The target was a bacterial pyridoxamine 5'-phosphate oxidase family protein.

Target sequence: MIIVEKAGELIAKSSEITLASINENGYPRICVLSKTKSEGIRKLWVSTGTNSVKVRHFIENPKASACICIDGNSITLLGRVSIMQDPIIKKEMWLDWFINHYSGGIDDPNYCILEFETIEATLWIDGEFVTVGGDQI

Starting minibinder sequence: SDEEGRRNFMRAALALFILQVNAVRKELPDLRVGRSAFSTFAALMYELYLEDAEPGDSYKEIRAKLAKKLEDPEVRATATEIILAQ

All structures and binding outcomes below are computed predictions, with no experimental measurement behind them.

## Mutant 1: L14M

The substitution L14M, in the binder's first helix, was predicted to bind far worse than the starting design, which served as the incumbent, or best design so far. L14 had only grazed the target's T50, N51 and I59. M14 lay against a different patch, the target's I83, M84 and Q85, and the binder as a whole adopted another pose. Methionine is about as hydrophobic as leucine but longer and unbranched, and it may have favored this new arrangement at the expense of the original one. The substitution was discarded.

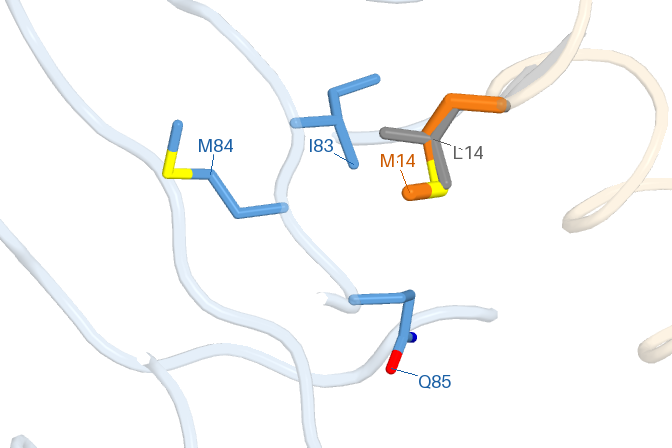
L14M with target residues I83, M84 and Q85, the old binder laid onto the new pose; in close-ups the old side chain is gray, the new one orange and the target's residues blue. Dashes in these pictures mark polar contacts in a single prediction; the text goes by what most predictions agree on, which may be fewer bonds.

## Mutant 2: F17M

With F17M, also in the first helix, predicted binding was essentially unchanged. The ring of F17 had rested against I59, a hydrophobic residue in a target helix, whereas M17 found no lasting partner. The binder's D30 also lost its contact with the target's K63. Neither contact appeared indispensable, at least while position 17 remained nonpolar. The incumbent kept its phenylalanine.

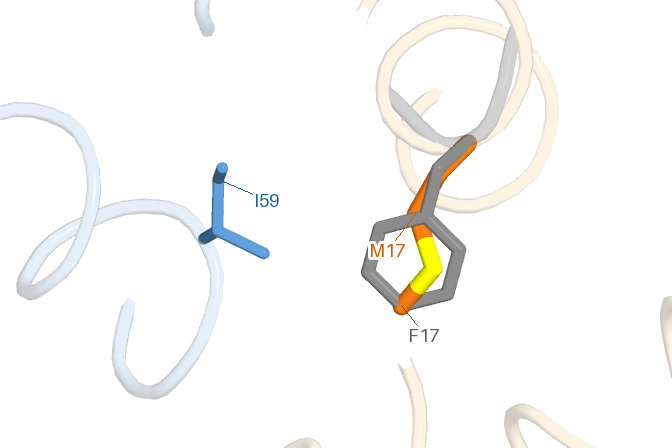
F17M shown with the target's I59.

## Mutant 3: R25T and K60R

Combining R25T in the first helix with K60R in the third gave a mutant predicted to bind far worse, and it could not be placed reliably on the target. In the incumbent, R25 donated hydrogen bonds to the target backbone at F58, I59 and E60 and lay against P62, while the binder's K60 formed a salt bridge with the target's D107.

Arginine suits a cluster of backbone carbonyls because its long side chain ends in several hydrogen-bond donors. Threonine lacks that reach, whereas K60R preserved a positive charge. R25T was therefore the likelier cause, although the pair did not prove it. Neither was retained.

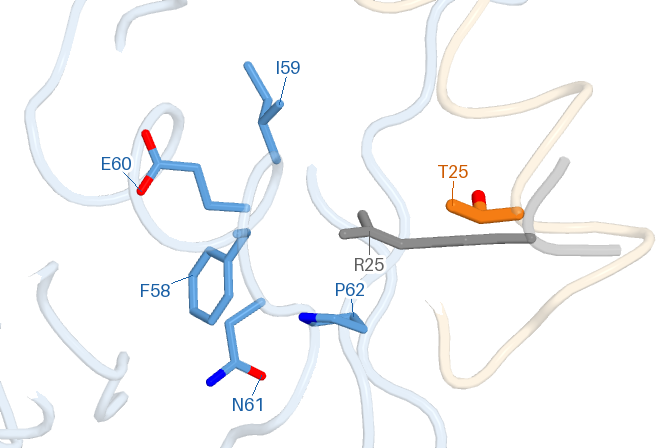
R25T shown with the target's F58, I59, E60, N61 and P62.

## Mutant 4: R32Y and V33A

The loop substitutions R32Y and V33A were together predicted to bind far worse than the incumbent. R32 had leaned on the target's N61, and V33 had made a backbone-to-backbone hydrogen bond with the target's E60. No dependable pose emerged for the mutant. Alanine can make the same backbone bond, so any harm from V33A was probably indirect, perhaps through the shape of the loop. The tyrosine ring could also have been responsible, and both substitutions were dropped.

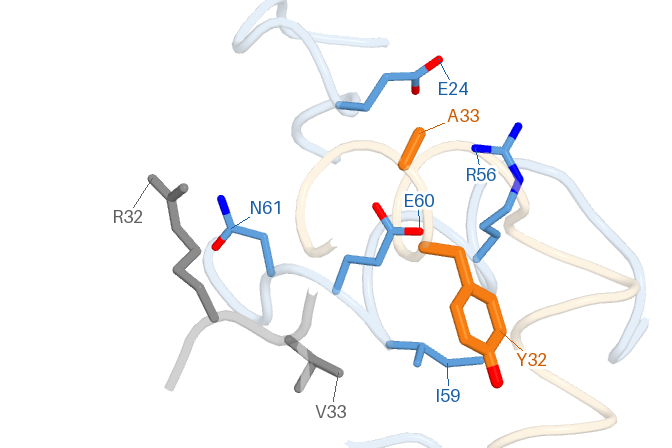
R32Y and V33A laid onto the earlier design's pose, with the target's E24, R56, I59, E60 and N61.

## Mutant 5: P29W and K60Y

Predicted binding fell sharply when P29W, in the binder's loop, was paired with K60Y. P29 had sat against R80 on a target strand, and K60 had paired with the target's D107, but the mutant's position on the target was too uncertain to assign new contacts. Tryptophan replaced a compact residue that restrains the backbone with a very bulky one, and tyrosine removed the charge needed for a salt bridge. Either could have contributed. The incumbent stood.

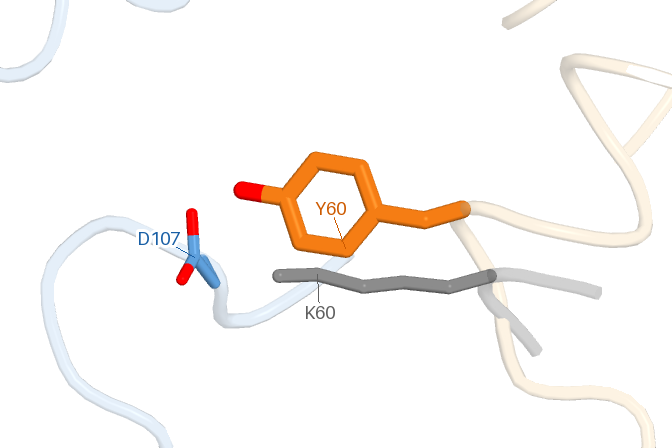
K60Y laid onto the earlier design's pose, with the target's D107.

## Mutant 6: R32T

R32T was predicted to bind about as well as the incumbent. Threonine lay against the target's N61, as arginine had, despite being much shorter and uncharged. This suggested that the contact needed neither the length nor the charge of arginine, and that losing R32 did not by itself explain mutant 4. With no clear gain, the substitution was not adopted.

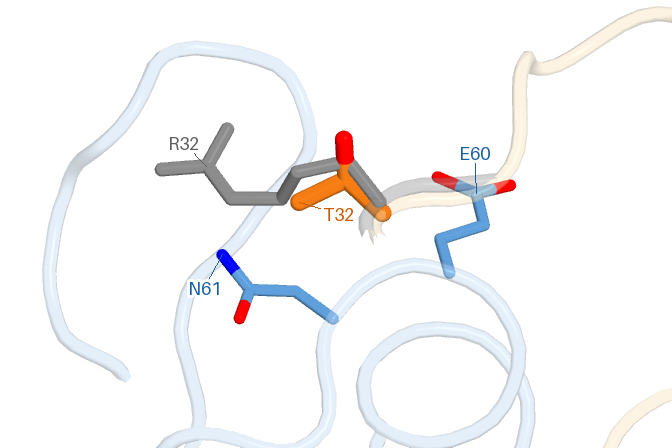
R32T shown with the target's E60 and N61.

## Mutant 7: K60Q

The single substitution K60Q made little difference to predicted binding. Neutral glutamine only brushed the target's D107, giving up lysine's close contact and salt bridge, and the binder's D30 again slipped off the target's K63. Exposed salt bridges often contribute little because water solvates the separated charges well. That may have applied here, making the lost charge an unlikely sole explanation for mutant 5. K60 remained in the incumbent.

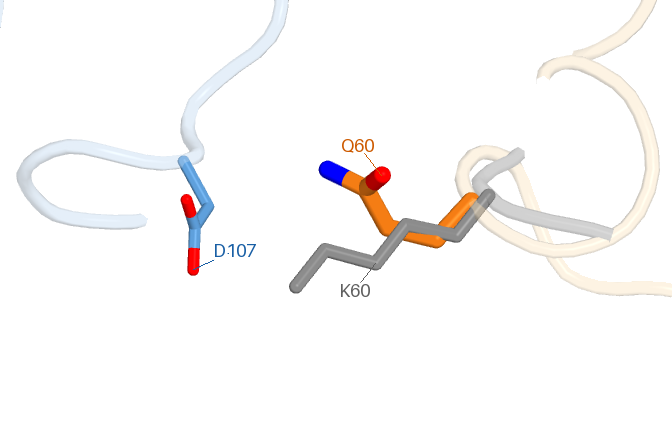
K60Q shown with the target's D107.

## Mutant 8: R32N

For R32N, the prediction was neither appreciably better nor worse. Asparagine made only glancing contact with the target's E60, N61 and P62, in place of arginine's firmer contact with N61. Together with R32T, this implied that position 32 tolerated small polar side chains and contributed little through its own packing. The substitution was set aside.

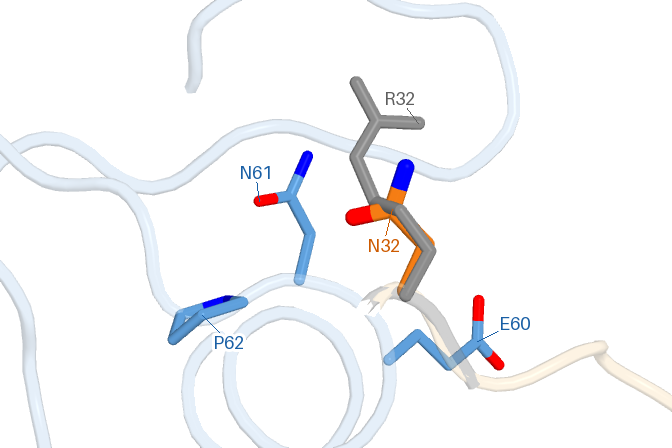
R32N shown with the target's E60, N61 and P62.

## Mutant 9: L14M and V21W

A mutant carrying L14M and V21W, both in the first helix, was predicted to bind far worse. L14 and V21 had each lightly touched the target's I59, with L14 also near T50 and N51, and the mutant settled into no credible pose. Tryptophan may have been too large for the space beside I59. However, L14M had been very unfavorable alone, so the effect of V21W could not be judged. Both were rejected.

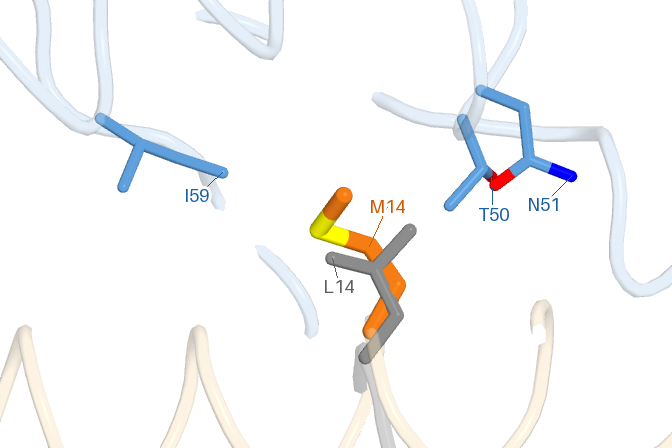
L14M shown with the target's T50, N51 and I59.

## Mutant 10: L19E

L19E, in the first helix, was predicted to bind better. L19 had rested against Q85, in a target loop. E19 made only slight contact with it, but the binder's A15, one helical turn away, gained a hydrogen bond from its backbone to Q85. Meanwhile, packing was lost between the binder's R11, D30 and K60 and the target's P109, K63 and D107, respectively.

One plausible reading was that a polar residue suited this spot better than leucine and let Q85 reach the helix backbone. The benefit would then have been indirect, since glutamate made no strong contact of its own. This mutant became the incumbent.

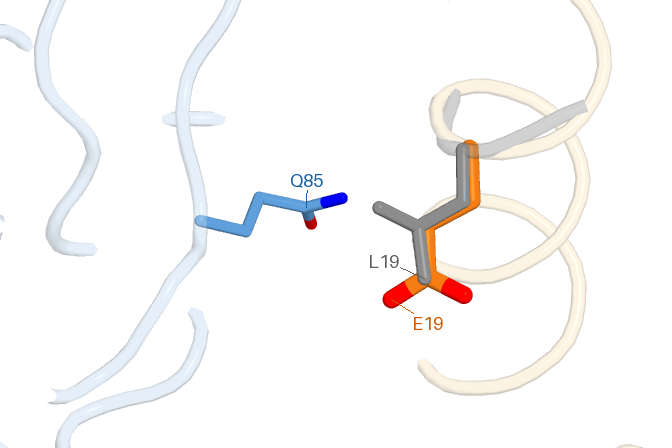
L19E shown with the target's Q85.

## Mutant 11: P29W and V33Y

Introducing P29W and V33Y into the new incumbent's loop led to far worse predicted binding. P29 had contacted the target's R80, and the backbone of V33 had bonded to the target's E60; with aromatic residues at both sites, no trustworthy complex was obtained. Large rings may have distorted a loop that needed to lie close to the target. Each position had now been changed in two strongly unfavorable mutants, but never alone, so their separate roles stayed unresolved. Neither substitution was kept.

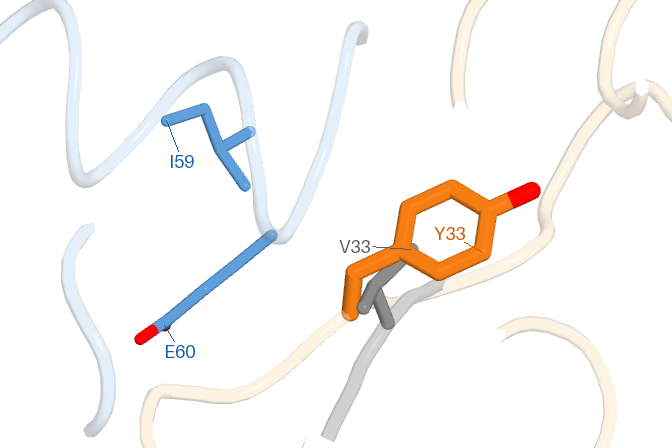
V33Y shown with the target's I59 and E60.

## Mutant 12: F17H and E19L

F17H together with the reversion E19L was predicted to bind far worse than the incumbent. F17 had covered the target's I59 and E19 had skimmed Q85, but the mutant had no well-defined pose. The reversion undid the earlier gain, yet the starting design had formed an interface with L19, which pointed to histidine as a further liability. Since methionine had been tolerated at position 17, the trouble was plausibly a more polar side chain beside the hydrophobic I59. The incumbent was unchanged.

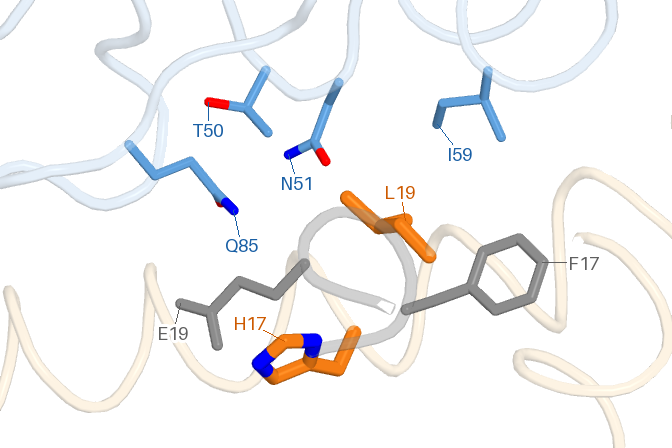
F17H and E19L laid onto the earlier design's pose, with the target's T50, N51, I59 and Q85.

## Mutant 13: L14F and A15L

The adjacent first-helix substitutions L14F and A15L were predicted to bind worse. F14 pressed against the target's T50 and I59, which leucine had only grazed. L15 kept the backbone hydrogen bond to Q85 and added packing against T50, Q85 and P109, while the binder's R11 regained contact with P109. These richer contacts did not explain the decline. The larger side chains may have crowded the helix against the target, but neither could be blamed individually, and neither was carried forward.

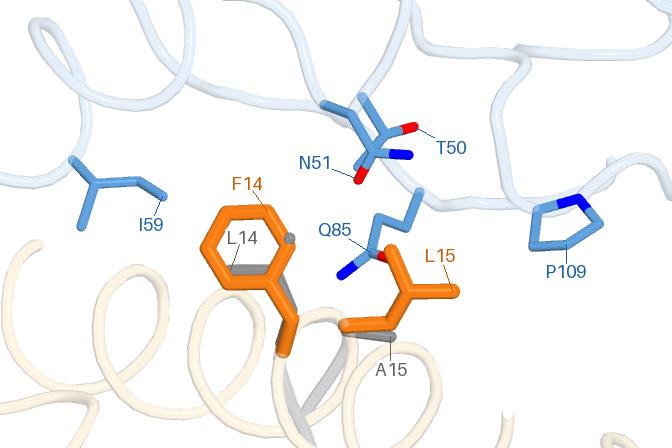
L14F and A15L shown with the target's T50, N51, I59, Q85 and P109.

## Mutant 14: F17K and D30Q

A large loss in predicted binding followed F17K, in the first helix, combined with D30Q, in the loop. K17 held no persistent contact where phenylalanine had met the target's I59. Q30 gave up aspartate's salt bridge with the target's R80 and only skirted P62, K63 and R80. New contacts elsewhere did not compensate: the binder's R11 and L14 met P109 and T50, and its R35 formed a salt bridge with the target's E24.

M17 had lost the I59 contact without penalty, so any harm from K17 more likely came from its charge. The broken salt bridge to R80 was an equally possible cause. Both substitutions were discarded.

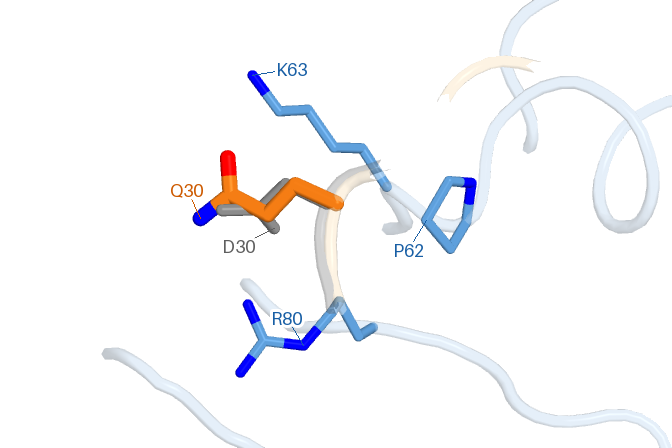
D30Q shown with the target's P62, K63 and R80.

## Mutant 15: D2S and R11D

The first-helix pair D2S and R11D was predicted to bind better than the incumbent. Position 2 had no stable target contact before or after. R11 had just reached the target's N51, whereas D11 sat against P109. In addition, the binder's L14 now rested on the target's T50, and its K60 recovered close contact with D107.

The shorter side chain at position 11 may have let the helix seat more closely. R11D was the more obvious contributor because it lay at the interface, but an effect of D2S on the helix could not be excluded. Both passed into the new incumbent.

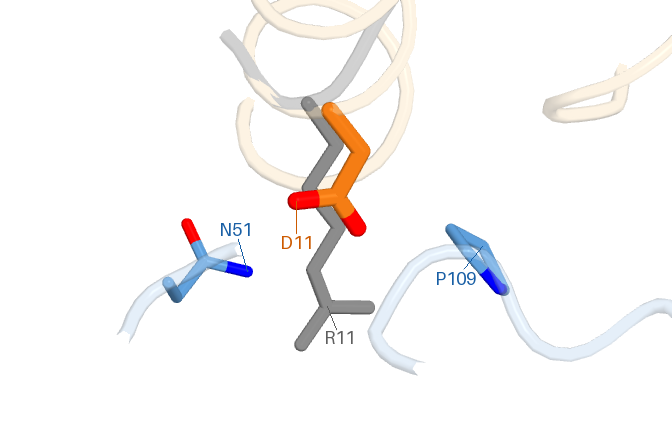
R11D shown with the target's N51 and P109.

## Mutant 16: R35E

Reversing a loop charge with R35E left predicted binding about level. R35 had lain against the target's E24 while close to the like-charged R56. E35 still lay against E24, and the binder's D11 gained a hydrogen bond to the target's N51. With an acidic and a basic target residue both nearby, the reversal may simply have traded one repulsion for another. The substitution was not adopted.

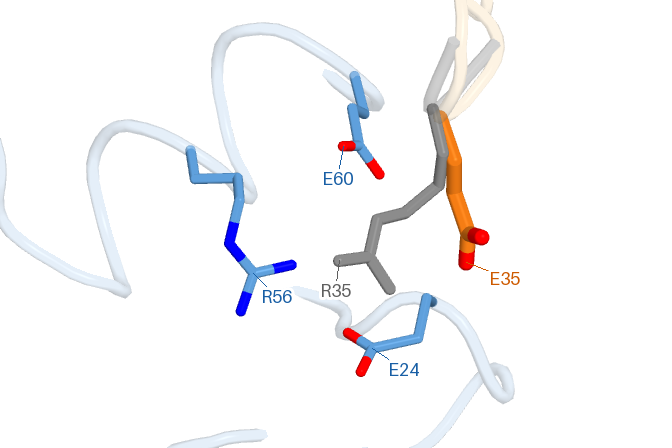
R35E shown with the target's E24, R56 and E60.

## What the predictions favored

The best design overall was mutant 15, carrying D2S, R11D and L19E. It was predicted to bind far better than the starting design, and its interface was modelled with confidence.

Final minibinder sequence: SSEEGRRNFMDAALALFIEQVNAVRKELPDLRVGRSAFSTFAALMYELYLEDAEPGDSYKEIRAKLAKKLEDPEVRATATEIILAQ

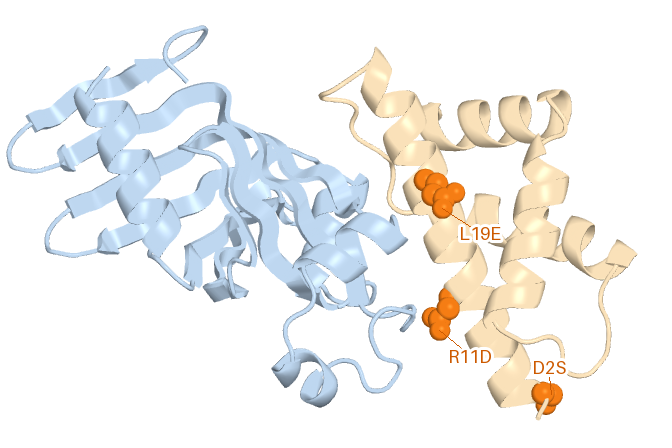
The whole final complex, with the target in pale blue, the binder in pale orange and the side chains that differ from the start as orange spheres.

The binder's first helix carried much of the modelled interface. Its hydrophobic L14, F17 and I18 met the target's T50, I59, I83 and Q85. N22 hydrogen-bonded to the target backbone at I83, and R25 did so at F58 and I59. I18 and N22 were never varied, so their importance rested on contacts alone. The predictions favored leucine at 14, a small residue at 15, a nonpolar side chain at 17, glutamate over leucine at 19 and a long hydrogen-bond donor at 25, with aspartate at 11 alongside serine at 2.

In the binder's loop, the favored arrangement kept the compact P29 and acidic D30 against the target's R80, and V33 bonded through its backbone to the target's E60. Y59 and K60 of the third helix met the target's P109 and D107. Binder positions 32, 35 and 60 were more permissive, accepting the polar replacements tested singly without clear gain or loss.

The clearest substitution to avoid was L14M. On the less certain evidence of paired substitutions, the predictions also disfavored added bulk at 14 and 15, polar or charged residues at 17, shortening R25, neutralizing D30 and placing large aromatic residues in the loop.